The target was the E3 ubiquitin-protein ligase BRE1A.

Target sequence: GPLGSDEILMEEIKDYKARLTCPCCNMRKKDAVLTKCFHVFCFECVKTRYDTRQRKCPKCNAAFGANDFHRIYIG

Starting nanobody, numbered sequentially along the chain: EVQLVESGGGLVQAGDSLRLSCTASGRISSDAIMAWFRQAPGKEREFVSVISRLLHFTDYADSVRGRFSISADSAKNTVYLQMNSLKPEDTAVYYCAVLLDFDRGGGTESDGWDHWGQGTQVTVSS

Predicted starting complex, target first:
Amino acid sequence: GPLGSDEILMEEIKDYKARLTCPCCNMRKKDAVLTKCFHVFCFECVKTRYDTRQRKCPKCNAAFGANDFHRIYIG
Amino acid sequence: EVQLVESGGGLVQAGDSLRLSCTASGRISSDAIMAWFRQAPGKEREFVSVISRLLHFTDYADSVRGRFSISADSAKNTVYLQMNSLKPEDTAVYYCAVLLDFDRGGGTESDGWDHWGQGTQVTVSS
Repeated sequence: GPLGSDEILMEEIKDYKARLTCPCCNMRKKDAVLTKCFHVFCFECVKTRYDTRQRKCPKCNAAFGANDFHRIYIG
Repeated sequence: EVQLVESGGGLVQAGDSLRLSCTASGRISSDAIMAWFRQAPGKEREFVSVISRLLHFTDYADSVRGRFSISADSAKNTVYLQMNSLKPEDTAVYYCAVLLDFDRGGGTESDGWDHWGQGTQVTVSS
């Protein structure tokens, strides 16, 4: 079928896009991991939280320190 | 429906090396995170090492960093733990675990992992 095919395929694409997008900002792609809980966000959101001393995982509230996050490459 | 089978354990002397294998019997997507944990007699199960191909990420417990190395062979659905410079303190049952969806998070705590192998015994004599 054409690009943007039936409703089922479009919903699957939407789900994949949401899965790869940072749940904190809803804008940037996931490219950082918190190594205490393995939850994934964009690096900017994690770094900003670290720098502003809001050092808890946005999803599960586990504490993280300077050595508990780093960049990843999905894909 | 995913089953994990560990192998490669045994009795060795301090300073020796062993390589453990964990083979998955079901389909494991690149999304999955795989880990090794261990449990010594009278102790709680503790994190050893983790690998994710999708996240291009490995990590290790401090007690094994520099001595153990985790790797994967996706063609064989197998994860390896190379254990060098073994110490009596490494004596434990070693378990392989999988977290099928990286978004759920498993962490270095043993709870939250989806499937576990039955374990393989490693005994390091002094």

All structures and binding outcomes here were computed, and none was measured.

The first design put isoleucine in place of Asp31 in CDR1 and methionine in place of Gly105 in CDR3. Asp31 had formed a salt bridge with the target's Arg19, while Gly105 had grazed target Cys37, Phe38 and His39. Predicted affinity fell, and no reliable pose emerged. Lost charge pairing or crowding could have been responsible.

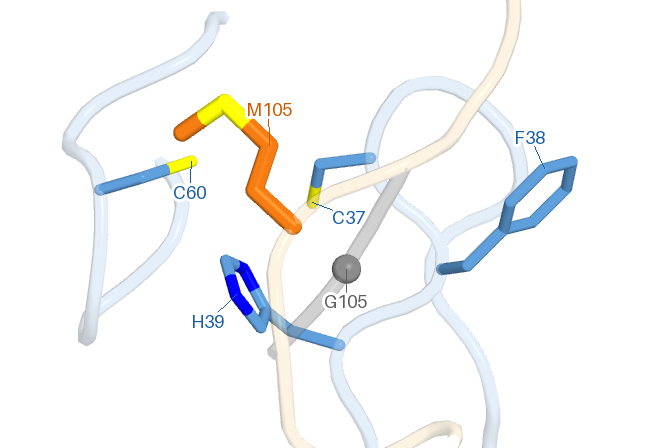
Position 105 near target Cys37, Phe38 and His39, with the old glycine gray, the new methionine orange and the target blue. Each close-up shows one of several predicted models, with close polar atoms joined by dashes; the text goes by what most predictions agree on, which may be fewer bonds.

Next came leucine in place of Gly107, a CDR3 residue lightly touching the target's Lys36, Cys37 and Phe38. This was a poorer predicted binder than its parent, the starting nanobody. Its placement was uncertain, but the loop may have needed glycine's small size or flexibility.

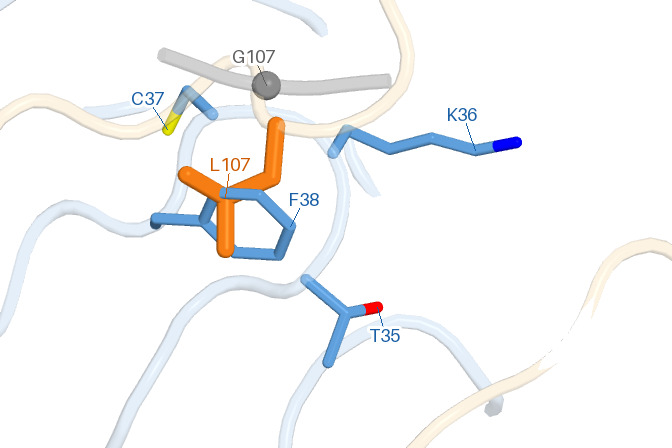
Leucine in place of Gly107, overlaid near target Lys36, Cys37 and Phe38.

In CDR2, arginine in place of His56 was combined with tyrosine in place of Phe57. His56 had rested against target Tyr73, and Phe57 against target Val33, Thr35, Phe38 and His70. Predicted affinity was lower. With no dependable pose, neither the added charge nor the added hydroxyl could be singled out.

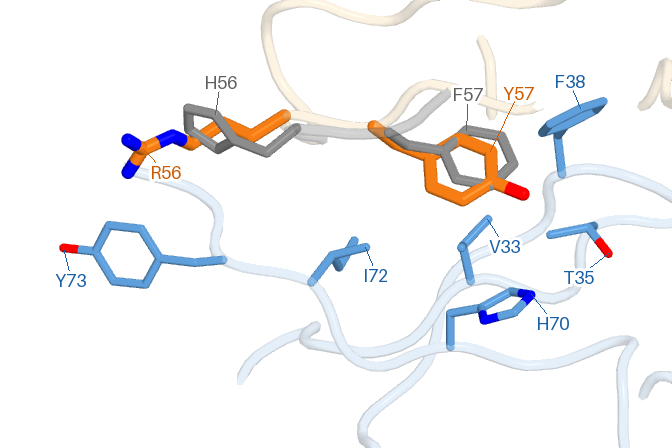
Arginine at 56 and tyrosine at 57, with target Val33, Thr35, His70 and Tyr73.

Another CDR2 design carried methionine in place of Val50, which had packed against target Phe38, and phenylalanine in place of Leu54, which had lain against target Ile74 and Gly75. Predicted affinity rose, and this design became the parent. Met50 stayed on Phe38. Phe54 kept leucine's partners, reached the target's helical Tyr16 and Leu20, and made a backbone hydrogen bond with Gly75. The binder's His56 also engaged Gly75, while Phe57 traded target Phe38 for Ile72. Fuller hydrophobic packing plausibly helped, though neither change was tested alone.

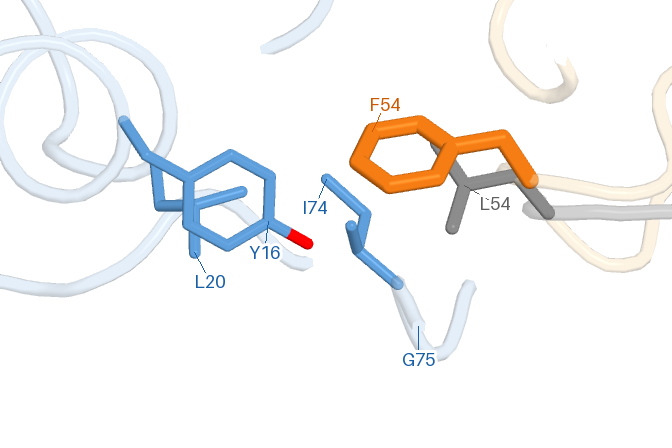
Phenylalanine in place of Leu54, among target Tyr16, Leu20, Ile74 and Gly75.

Methionine was then tried in place of Gly106 in CDR3, whose backbone had hydrogen-bonded to that of target Cys37. Predicted affinity fell. Methionine only brushed Cys37, and the binder's Phe102 and Asp103 lost hold of target Arg19, suggesting that the long side chain had disturbed the loop.

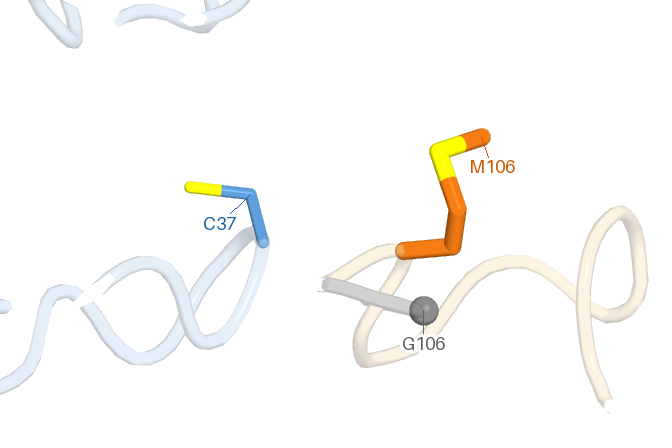
Methionine in place of Gly106, beside target Cys37.

The parent next received alanine in place of Asp31, the CDR1 partner of target Arg19. The result was a poorer predicted binder. Alanine touched target Tyr16, but this small nonpolar contact apparently could not replace the salt bridge.

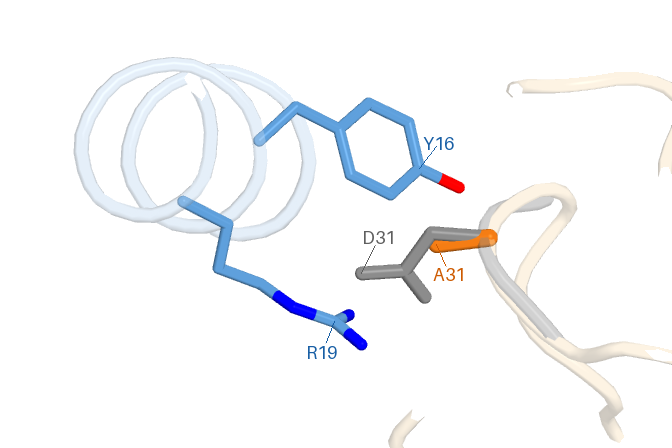
Alanine in place of Asp31, overlaid with target Tyr16 and Arg19.

Serine in place of Asp31 offered target Arg19 a hydroxyl where it had met a carboxylate. Predicted affinity was lower than the parent's. Serine made no lasting target contact, which together with the alanine result suggested that the negative charge mattered.

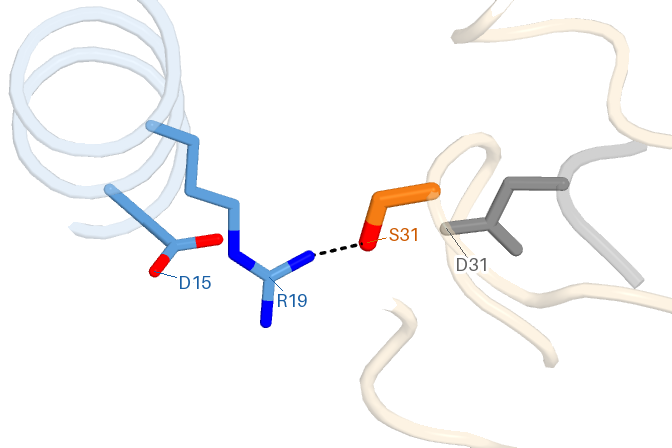
Serine in place of Asp31, near target Asp15 and Arg19.

One CDR3 design paired phenylalanine in place of Asp101 with glutamate in place of Asp103. Both aspartates had formed salt bridges with target Arg19, and Asp103 had also paired with target Lys30 and made a backbone hydrogen bond with target Lys59. Predicted affinity was essentially unchanged, so the parent stayed. Phe101 found no stable partner, while Glu103 kept Arg19 and Lys59 but lost Lys30. The acid at 101 seemed dispensable, at least alongside glutamate at 103.

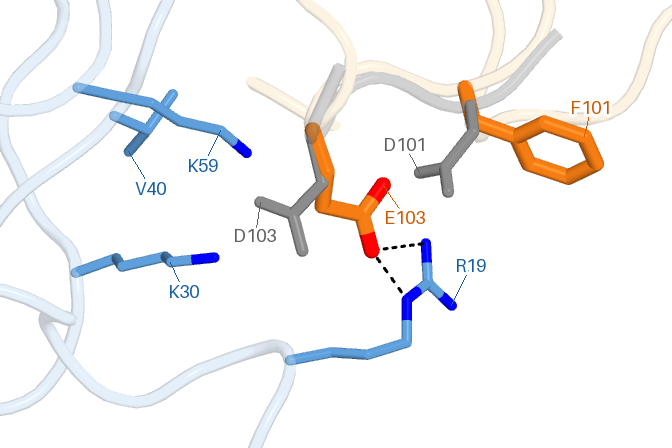
Phenylalanine at 101 and glutamate at 103, with target Arg19, Lys30 and Lys59.

Methionine in place of Phe57 removed the CDR2 ring that had sat against the target's Val33, Thr35, His70 and Ile72. Predicted affinity fell. Methionine retained only Val33, and the neighboring Leu55 and His56 lost packing against target Ile72 and Gly75, respectively. A flexible chain probably covered this patch less well than a flat ring.

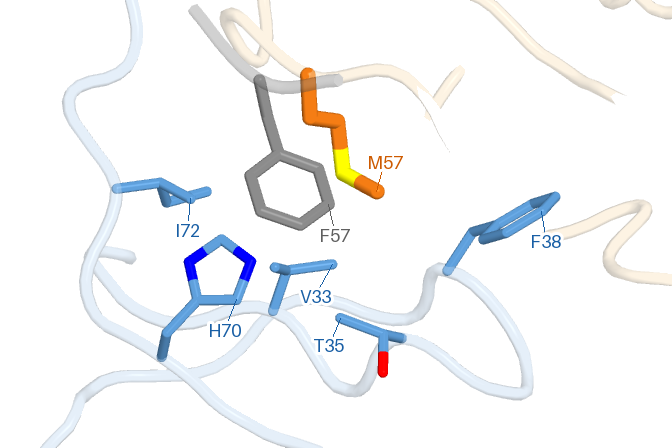
Methionine in place of Phe57, with target Val33, Thr35, His70 and Ile72.

Glutamine in place of Asp103 neutralized the CDR3 residue that had bridged target Arg19 and Lys30. This design was a poorer predicted binder. Glutamine hydrogen-bonded to Lys30 and kept the backbone bond with target Lys59, but the binder's Asp101 and Phe102 also lost Arg19. An amide seemed an inadequate substitute for an acid between these basic residues.

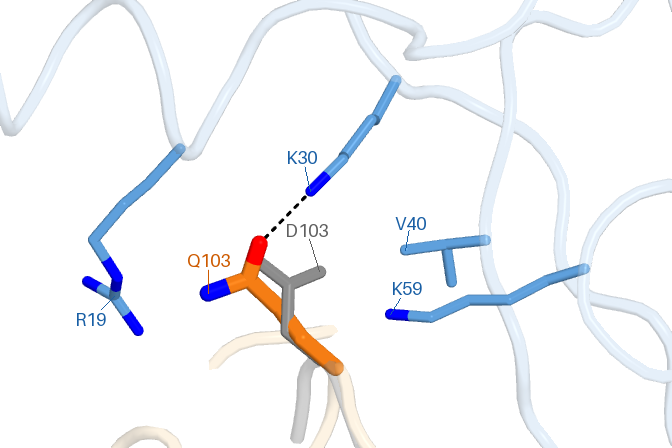
Glutamine in place of Asp103, near target Arg19, Lys30 and Lys59.

The following design had tryptophan in place of Phe102, a CDR3 residue packed against target Arg19 and Val40. Predicted affinity was higher, making this the new parent. Tryptophan kept those contacts and added target Leu20, Lys30 and Ile74, although the binder's Phe54 let go of target Tyr16 and Leu20. The larger ring likely filled more of a surface lined by hydrophobic residues and the aliphatic stems of basic ones.

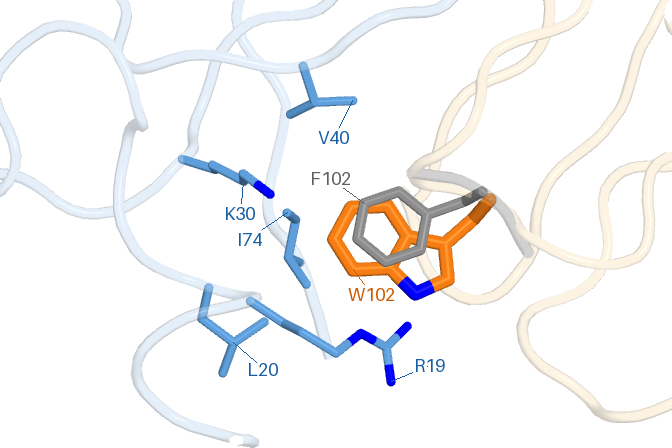
Tryptophan in place of Phe102, among target Arg19, Leu20, Lys30, Val40 and Ile74.

Glycine in place of Phe54 was then combined with arginine in place of Gly106. Phe54 had covered target Ile74 and Gly75, and the two positions had made backbone hydrogen bonds with target Gly75 and Cys37, respectively. Predicted affinity fell sharply. Gly54 merely grazed target Tyr73, and Arg106 scarcely reached Cys37. The hydrogen bonds from binder His56 to target Gly75 and from binder Arg104 to target His39 also vanished. Both loops appeared to loosen, but the cost could not be divided between the changes.

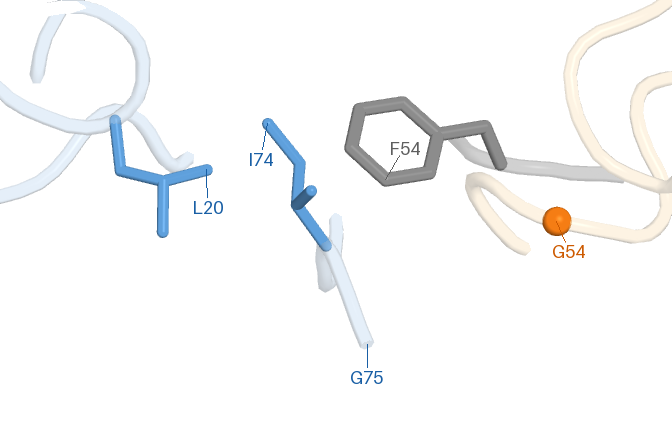
Glycine in place of Phe54, near target Leu20, Ile74 and Gly75.

Proline in place of Gly106 altered the backbone that had hydrogen-bonded to target Cys37. It gave a better predicted binder and was carried forward. Proline lost that bond but packed against target Cys37 and Phe38. The binder's Arg104 gained a backbone hydrogen bond with target Lys59, and Thr108 exchanged one with target Lys36 for packing on Cys37. Binder Trp102 and Trp113 left target Val40 and Phe38, respectively. A compact, rigid ring may have settled the loop in a way that long methionine and arginine chains could not.

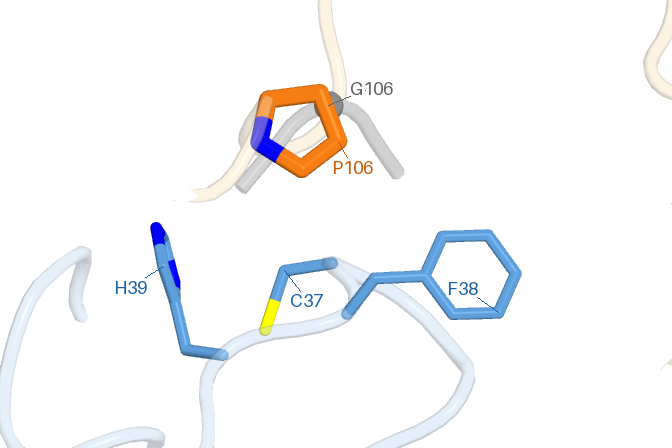
Proline in place of Gly106, with target Cys37, Phe38 and His39.

Further along CDR3, glutamine went in place of Thr108, which had leaned on target Cys37. Predicted affinity held about level, and the change was not kept. Glutamine reached target Ala62 instead, while binder Pro106 lost Cys37, perhaps a roughly even trade.

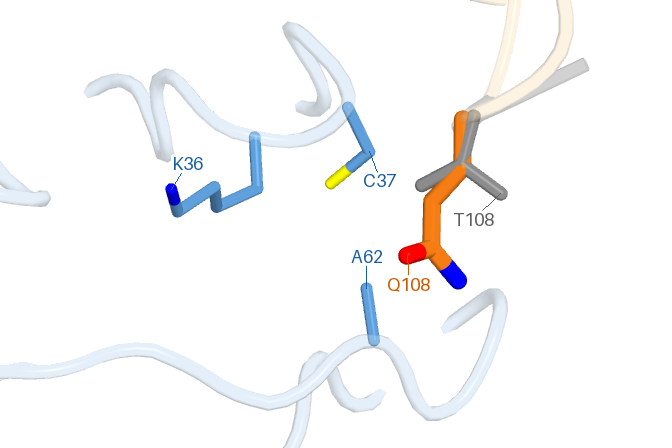
Glutamine in place of Thr108, near target Lys36, Cys37 and Ala62.

Glycine in place of Leu55 removed a CDR2 side chain that had nestled against target Ile72 and Ile74. Predicted affinity was far lower. Glycine held no consistent contact and the nanobody adopted a different pose, suggesting that leucine had been a hydrophobic anchor.

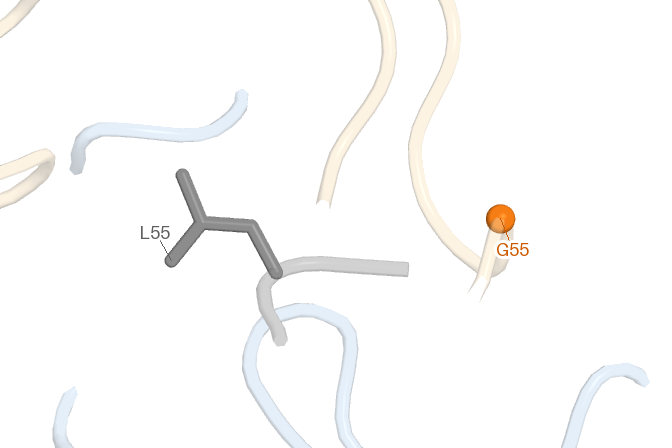
Overlay of glycine in place of Leu55, with no target residue close enough to draw.

Glutamate in place of Asp103 was also tried alone, lengthening the acid that had engaged target Arg19, Lys30 and Lys59. Predicted affinity barely moved, and the parent was retained. Glutamate kept all these partners and packed against Arg19, while binder Asp101 lost its bridge to that arginine. Charge seemed to matter more than length here.

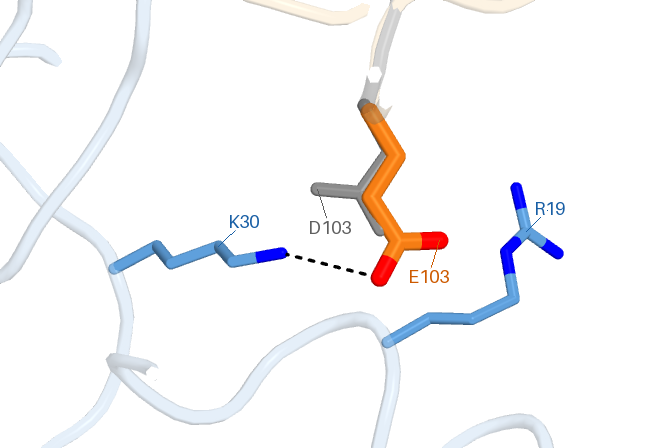
Glutamate in place of Asp103, with target Arg19 and Lys30.

The best design overall carried Met50, Phe54, Trp102 and Pro106. It was a far better predicted binder than the starting nanobody, with a confidently modelled interface.

Final sequence: EVQLVESGGGLVQAGDSLRLSCTASGRISSDAIMAWFRQAPGKEREFVSMISRFLHFTDYADSVRGRFSISADSAKNTVYLQMNSLKPEDTAVYYCAVLLDWDRGPGTESDGWDHWGQGTQVTVSS

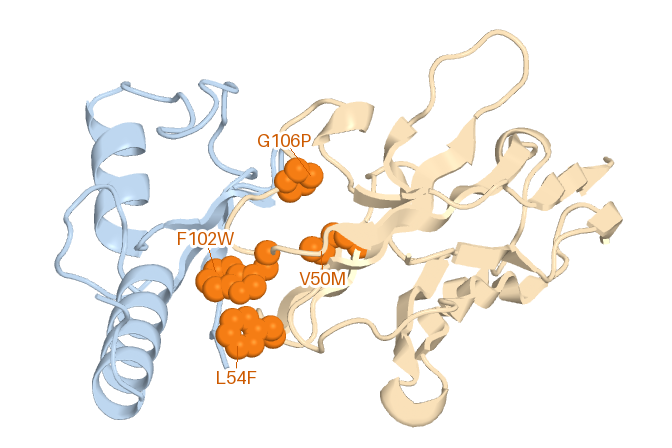
The final complex, with the target pale blue, the binder pale orange and the changed side chains as orange spheres.

Against this target, the predictions favored a hydrophobic CDR2: Leu55 on target Ile72 and Ile74, Phe57 across target Val33, Thr35, His70 and Ile72, and, as a pair, Met50 on target Phe38 with Phe54 on target Ile74 and Gly75. In CDR3 they favored tryptophan at 102 against target Arg19, Leu20, Lys30 and Ile74, and either acid at 103 between Arg19 and Lys30. They also preferred aspartate at binder position 31, and proline at 106 followed by glycine at 107 beside target Cys37, while positions 101 and 108 appeared more tolerant. They argued against neutralizing 31 or 103, stripping the side chain from 55, replacing the ring at 57 with methionine, and putting long or bulky side chains at 106 or 107.